Student: The target is 3-deoxy-D-manno-octulosonate 8-phosphate phosphatase KdsC from Legionella: MSNLTTKTKINDPIQRASKIKCLICDLDGVMTDGSIYMSQSGFDLKVLNALDGVGINMLIKNDIKFAILTTSEISSITHHLERFGVICYTGLSDKLPSYYHLKEELQLDDEAIAYCGDDLPDLCVMSRVGLSIAVANAVVQVKEISHWQTKKEGGHGAVREVCEFILSAQNKLESTIEDYYRRTA

The starting nanobody, numbered sequentially along its chain, is: EVQLLESGGGEVQPGGSLRLSCAASGFTDPISNMSWYRQAPGKQREWVSTILKYGTTDYAESVKGRFTISRDNAKNTLYLQMSSLRAEDTAVYYCATLQPLPGSSPNIWHEYWGQGTLVTVKP

In silico complex, binder last:
């Protein structure tokens, strides 16, 4: 933190974000607000934020992959996730094997990967990635190891904030937004 | 249908060895990675080891140097060679794999599990 020239790993979230080729998010508490909606029939509901969807589209347009690692069963929302063009690992007992699988599929090193988490199951991946991000609602242990923290909470635009942070660090945010003016005009 | 069947569990003395096997069937694509997990009585299931498609391996710190994961692609079988066993290694051992979720895009992966095999290391 006192040396700006040779210690890119100390804590320079913008420099770390400039290298990212894949963003991984937890589902519950990151894409959602962490609420559990239960029914007598066992049907689960997930509440996603549309702002996040546009943020993810902006990443994908800039050749940055997006993936979800979740311990949840998500069969009810897979069609919605498919529209975003995301990679998803569901029903996980531990996130580390799926992290290794994703790295192999994408041929990426840890330094090129960001992970956004909120709770203790995220720690095993967050301790390894090039950019670890805690949402505003994250537990203290997750915040303590993160390189950057969002101002917005999960389910309330935190993922959109991360997407914009990465694109801004790569000098791609303004041009990406300009494309939306041309497409809607 | 993906099916995983573990075998090779049993009782063993401290310092002893066992080899666990996991027979896999019903895969629509070649197995990309396979993992071993374990669950001791009264505890949460924990990751033990993973082997990737091309042979890269990783281990939990608690078993590193004592356990060896391997696979035989011709037999579609995963192995866990356990040595220098300790009382804390007593658990039900499960194999697991990631496969595409049926009826979904190929970008959607789901973890599948075997029934488990019991390893008991005598006190």
């Amino acid at each position: 933190m006192s040396n700006l020239t040779t210690k890119t790993k100390i804590n320079d979230p913008i420099q770390r974000a400039s290298k990212i080729k894949c963003l991984i998010c937890d589902l519950d508490g990151v894409m959602t607000d962490g609420s559990i909606y239960m029914s007598q029939s066992g049907f689960d509901l997930k509440v996603l934020n549309a702002l996040d969807g546009v943020g993810i589209n902006m990443l994908i347009k800039n050749d940055i992959k997006f993936a979800i690692l979740t311990t949840s069963e998500i069969s009810s929302i897979t069609h919605h996730l498919e529209r975003f063009g995301v990679i998803c690992y569901t029903g996980l007992s531990d996130k580390l094997p799926s992290y290794y699988h994703l790295k192999e599929e994408l041929q990426l090193d840890d330094e090129a990967i960001a992970y956004c988490g909120d709770d203790l199951p995220d720690l095993c991946v967050m301790s390894r990635v090039g950019l670890s991000i805690a949402v505003a609602n994250a537990v203290v242990q997750v915040k303590e190891i993160s390189h950057w923290q969002t101002k917005k909470e999960g389910g309330h635009g935190a993922v959109r904030e991360v997407c914009e942070f990465i694109l801004s660090a790569q000098n791609k945010l303004e041009s990406t937004i300009e494309d939306y003016y041309r497409r809607t005009a | 249908e993906v099916q995983l069947l573990e075998s090779g569990g049993g009782e063993v003395q401290p310092g002893g060895s066992l080899r666990l096997s996991c027979a896999a069937s019903g895969f629509t694509d070649p197995i990309s990675n396979m993992s071993w997990y374990r669950q001791a009585p009264g505890k949460q299931r924990e990751w033990v080891s993973t082997i990737l498609k091309y042979g890269t391996t990783d281990y939990a710190e608690s078993v590193k140097g004592r356990f060896t994961i391997s696979r035989d692609n011709a037999k579609n079988t995963l192995y866990l060679q356990m040595s220098s066993l300790r009382a804390e290694d007593t658990a039900v051992y499960y194999c697991a794999t990631l496969q595409p979720l049926p009826g979904s895009s190929p970008n959607i992966w789901h973890e599948y599990w075997g029934q488990g095999t019991l390893v008991t290391v005598k006190p």

All structures and binding outcomes here are computed predictions, not laboratory measurements. How does the first trial, I108R in the binder's CDR3, fare?

Tutor: It ranks worse than the start, which stays in place. The binder's Ile108 rests against Glu82 on a target helix. Arginine might seem a natural partner for that acid, but the variant has no reliable predicted pose, so there is no evidence of a salt bridge.

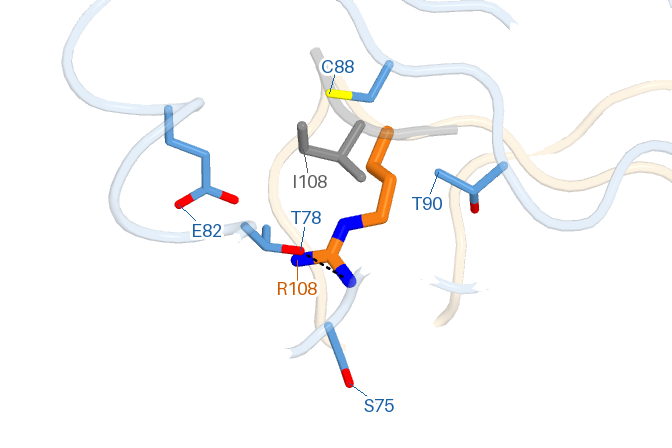
I108R near the target's Thr78 and Glu82, with the old side chain gray, the new one orange and target residues blue. The close-ups each come from a single predicted structure, whose polar contacts are dashed; some don't hold up in repeat predictions, and the text doesn't count them.

Student: What about L52F, L98Y, S104D and E111R together?

Tutor: The calculation strongly disfavors them. In the starting binder, Leu52 meets the target's Tyr100 and Glu104, and Leu98 its Tyr89, Ser98 and His101. Binder Ser104 grazes target Thr78 and Glu82, while binder Glu111 hydrogen-bonds to the target's Ser93 backbone. Bulkier rings or altered charges could disturb this fit, but the new pose is too uncertain to tell.

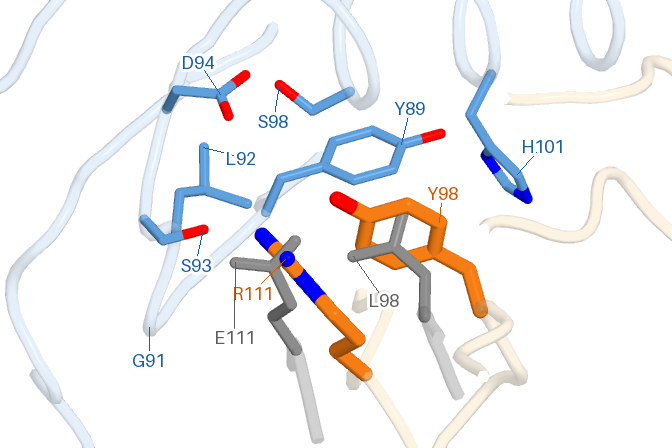
L98Y and E111R with the target's Tyr89, Ser93, Ser98 and His101.

Student: How do S32I, S35H, L52K and S105D compare with the start?

Tutor: They rank far worse. The binder's Ser32 and Ser35 only brush the target's His101 and Pro97, and its Ser105 backbone hydrogen-bonds to target Glu82. Aspartate there might repel that acid, and lysine gives up Leu52's nonpolar character. With no dependable pose, neither can be singled out.

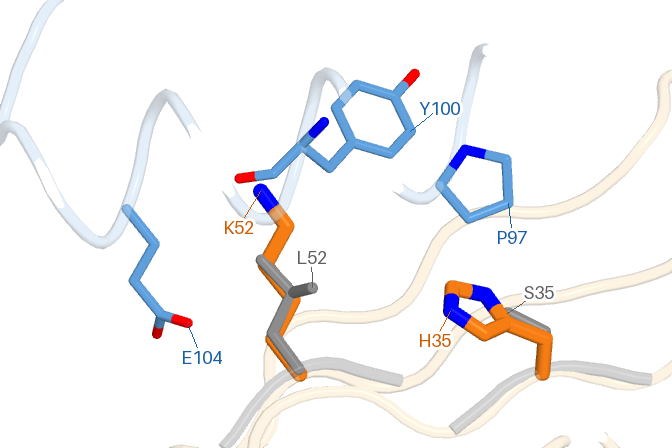
L52K and S35H, laid onto the earlier design's pose, beside the target's Pro97, Tyr100 and Glu104.

Student: And K53H, Y54N, I108A and W109L?

Tutor: That set is inferior by the score. The binder's Lys53 and Tyr54 lie by target Glu104. Its Trp109 forms backbone hydrogen bonds with the target's Cys88 and Thr90 and lays its ring against Tyr89 and His101. Smaller side chains at binder positions 54, 108 and 109 plausibly lose contact surface, although the variant cannot be placed reliably.

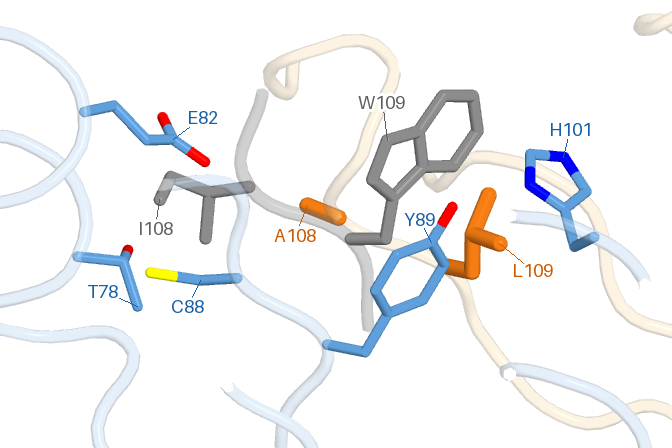
W109L and I108A with the target's Glu82, Cys88, Tyr89 and His101.

Student: What happens with S32H, L101T, S104N and I108H?

Tutor: They rank worse, so the start is still the best design so far. The binder's Ser32, Leu101 and Ser104 make only glancing contacts, leaving Ile108, against target Glu82, as the most engaged of the four. Its loss is a possible cause, but the new contacts are uncertain.

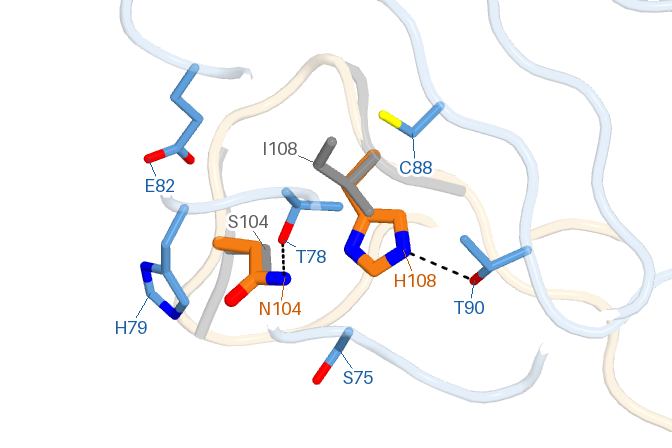
I108H and S104N near the target's Thr78, His79 and Glu82.

Student: The next trial combines S35I, L52I, L98G and S105N. How does it rank?

Tutor: Worse than the start. Glycine removes the binder's Leu98 side chain, which reaches both Tyr89 on a target strand and Ser98 and His101 on a target helix. That could leave a gap and loosen CDR3, though four swaps and an unsettled pose keep this an inference.

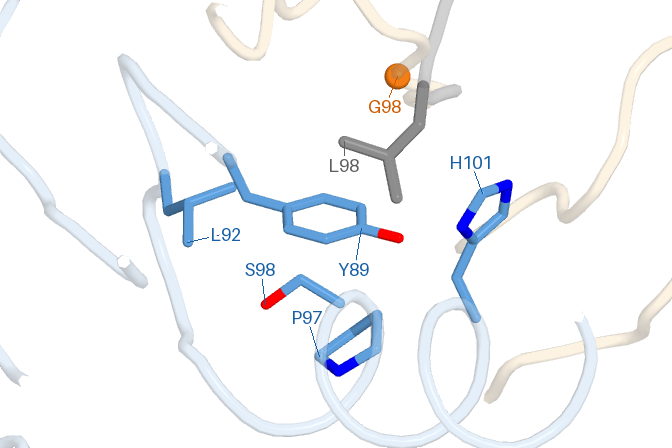
L98G, laid onto the earlier design's pose, with the target's Tyr89, Ser98 and His101.

Student: What does I108E do alone?

Tutor: It is heavily disfavored by the calculation and yields no trustworthy pose. Both charges have now fared worse than isoleucine, suggesting that this spot suits a nonpolar side chain. Repulsion from the target's Glu82 may explain why glutamate costs more than arginine.

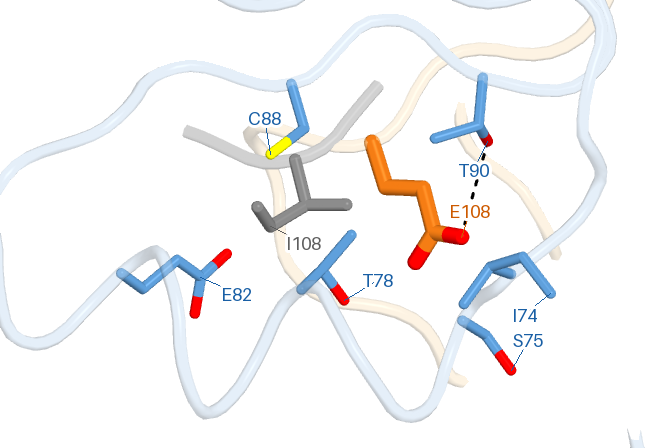
I108E with the target's Ile74, Thr78 and Glu82.

Student: How about N33A, in CDR1?

Tutor: It ranks better and becomes the best design so far. The binder's Asn33 hydrogen-bonds to the target's Pro97 backbone and touches its His101, whereas alanine keeps only the His101 contact. Losing a bond does not explain a gain, but perhaps that bond fails to repay the cost of stripping water from the amide.

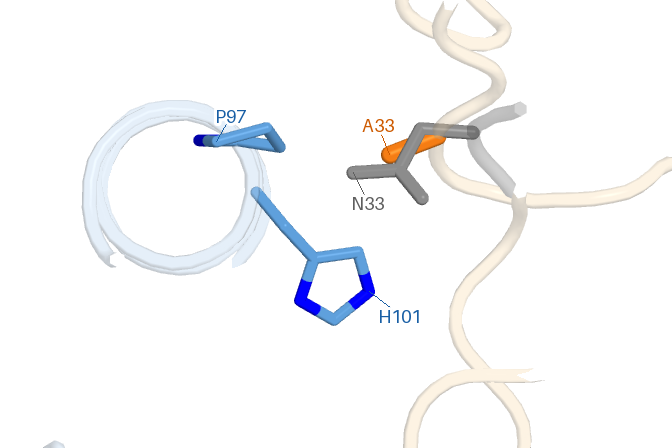
N33A beside the target's Pro97 and His101.

Student: With Ala33 in place, what do S32H, Y54E, W109Y and E111L give?

Tutor: A design that is inferior by the score and is set aside. The binder's His32 gains a hydrogen bond to target Glu105, and its Tyr109 preserves the backbone pairing with the target strand. However, binder Glu54 loses the backbone bond to target Glu104 and brings like charges near each other, while binder Leu111 trades hydrogen bonds with target Ser93 for contact with Pro97. Those losses may outweigh the gains.

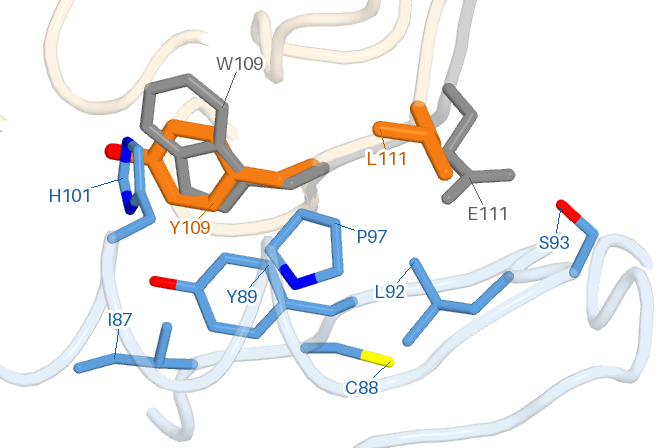
W109Y and E111L with the target's Tyr89, Ser93, Pro97 and His101.

Student: What about D58Y, in CDR2?

Tutor: The calculation strongly favors it, and it is carried forward. The binder's Asp58 has a hydrogen bond to the target's Tyr100 and a salt bridge with its Arg128. Tyrosine gives up both but still lies against Tyr100. Nearby, binder Trp47 gains contact with that same ring and binder Leu52 with target His101, although two backbone bonds to target Glu104 disappear. This helix face seems to suit aromatic packing more than a charged group.

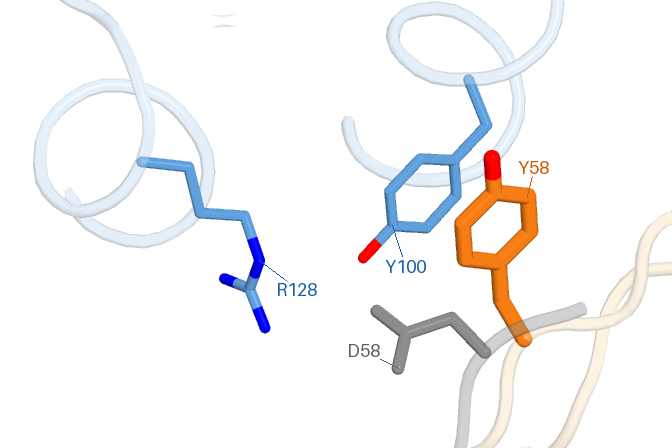
D58Y with the target's Tyr100 and Arg128.

Student: And Y58M at the same position?

Tutor: It ranks far worse, so Tyr58 stays. Methionine also touches the target's Tyr100, so the contacts alone do not explain the drop. Taken with the aspartate result, it suggests that a flat, rigid ring supplies something a flexible nonpolar chain does not.

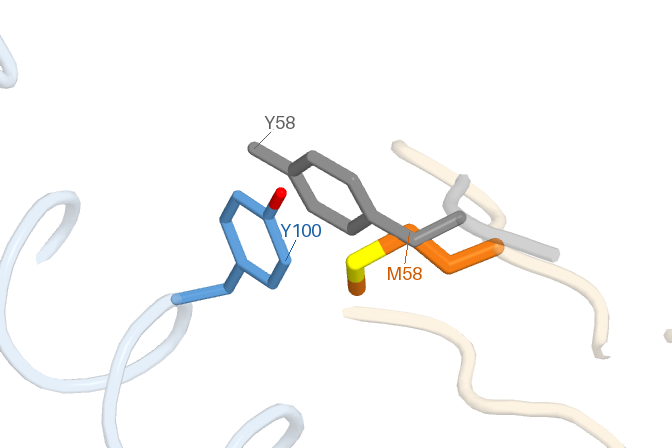
Y58M beside the target's Tyr100.

Student: How does S104G in CDR3 turn out?

Tutor: It is about level by the score and is not kept. The binder's Ser104 hydrogen-bonds to the target's Glu82, which glycine hardly reaches. That bond appears to be worth little, as is common where water can take a partner's place.

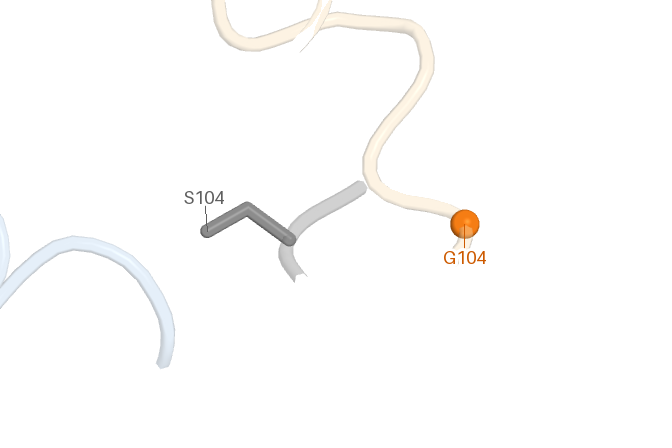
S104G, with the old binder laid onto the new pose and no target residue close enough to be drawn.

Student: What comes of P30S, Y54S, S104A and S105G?

Tutor: This combination is superior by the score, and all four swaps join the best design so far. Where the binder's Tyr54 only skims target Glu104, serine hydrogen-bonds to it through both backbone and side chain. Binder Ala104 drops its bond to target Glu82, while binder Gly105 keeps the backbone one. Binder position 30 has no lasting contact either way, but nearby Ser32 now hydrogen-bonds to target His101. The new bonds may help, though no swap is isolated.

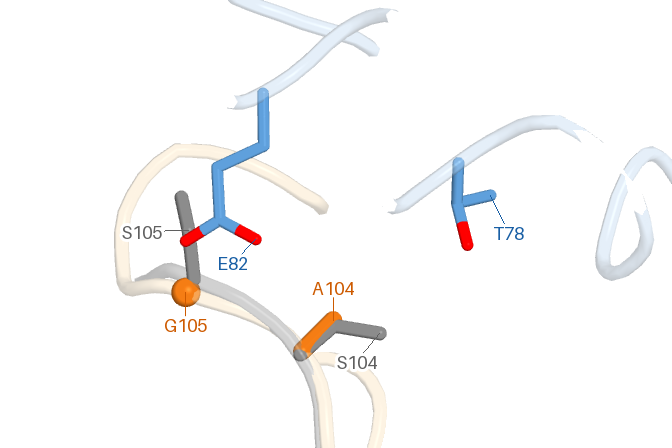
S105G and S104A near the target's Thr78 and Glu82.

Student: From there, what about L52N, S54Y, G105K and E111Y?

Tutor: They are far inferior by the score and are dropped. The binder's Asn52 bonds to target Glu104 but loses leucine's contacts with Tyr100 and His101, and binder Tyr54 makes no steady contact. Binder Tyr111 settles against the target's Gly91 and Leu92 without the Ser93 backbone bond, and framework Tyr37 loses touch with target Ser93 and Asp94. The cost is probably spread over several sites.

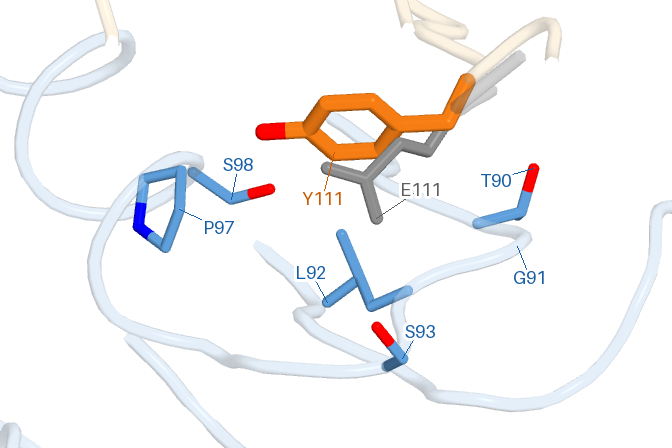
E111Y with the target's Gly91, Leu92 and Ser93.

Student: How does T56N in CDR2 fare?

Tutor: The ranking is essentially unchanged, so Thr56 remains. Asparagine turns a faint contact with the target's Glu104 into a hydrogen bond. Since the binder's Ser54 already bonds to that residue, another partner may add little.

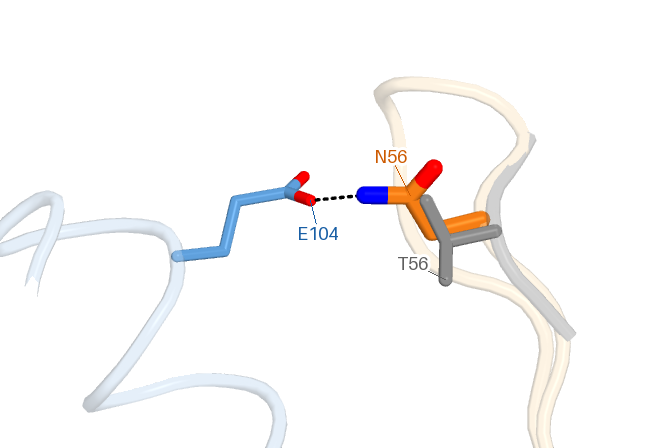
T56N beside the target's Glu104.

Student: And A104S, N107L, W109L and E111I, all in CDR3?

Tutor: The calculation disfavors them, and none is kept. Binder Ser104 regains its bond to target Glu82, and both leucines maintain the backbone pairing with the target strand. But binder Leu109 no longer reaches target His101, and binder Ile111 lacks the bond to the target's Ser93 backbone. Strand pairing alone is apparently not enough.

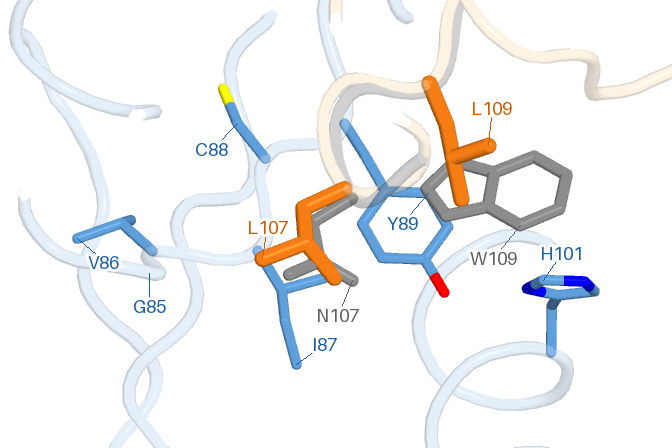
W109L and N107L with the target's Ile87, Cys88, Tyr89 and His101.

Student: What does T50K in CDR2 do?

Tutor: It ranks far worse, so threonine stays. Both side chains touch the target's Pro97, but with lysine the binder's Ala33 loses target His101 and its Trp47 loses target Leu96. A long, charged chain may crowd this nonpolar spot and push its neighbours away.

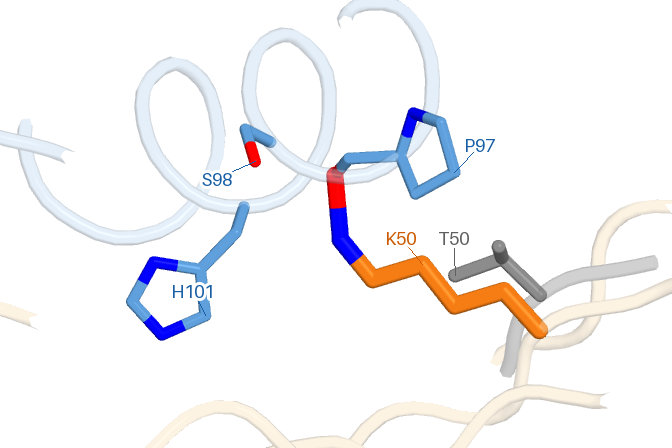
T50K with the target's Pro97, Ser98 and His101.

Student: Which design is best overall?

Tutor: The one carrying P30S, N33A, Y54S, D58Y, S104A and S105G. It ranks far better than the start, and its interface is predicted with confidence: EVQLLESGGGEVQPGGSLRLSCAASGFTDSISAMSWYRQAPGKQREWVSTILKSGTTYYAESVKGRFTISRDNAKNTLYLQMSSLRAEDTAVYYCATLQPLPGAGPNIWHEYWGQGTLVTVKP

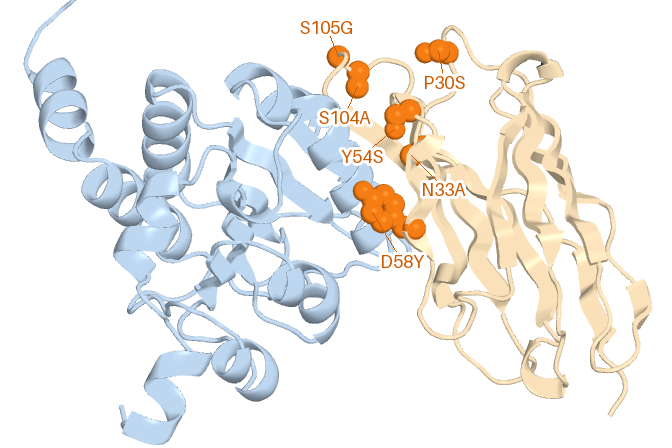
The whole final complex, with the target pale blue, the binder pale orange and the side chains that differ from the start as orange spheres.

Student: So what does this target want from a binder?

Tutor: Along the target helix from Leu96 to Glu104, the predictions favor mostly nonpolar cover: the binder's Trp47, Leu52, Leu98 and especially Tyr58, with compact Ala33 and Thr50. Binder Ser54 offers hydrogen bonds to target Glu104, though its benefit is seen only alongside other swaps.

At the target strand, the favored designs pair the backbones of binder Asn107 and Trp109 with target Cys88 and Thr90, and the tryptophan ring spans the target's Tyr89 and His101. They keep the binder's nonpolar Ile108 against target Thr78 and Glu82, its His110 bonded to target Glu73, and its Glu111, Tyr37 and Trp113 at the target loop around Ser93.

Single swaps argue against arginine or glutamate at binder position 108, lysine at 50, and aspartate or methionine at 58. Replacing the binder's Leu52, Leu98, Trp109 or Glu111 is disfavored too, but that evidence comes only from combinations. Side-chain hydrogen bonds from binder positions 33, 56 and 104 bring no predicted advantage, so fit appears to matter more than adding polar contacts.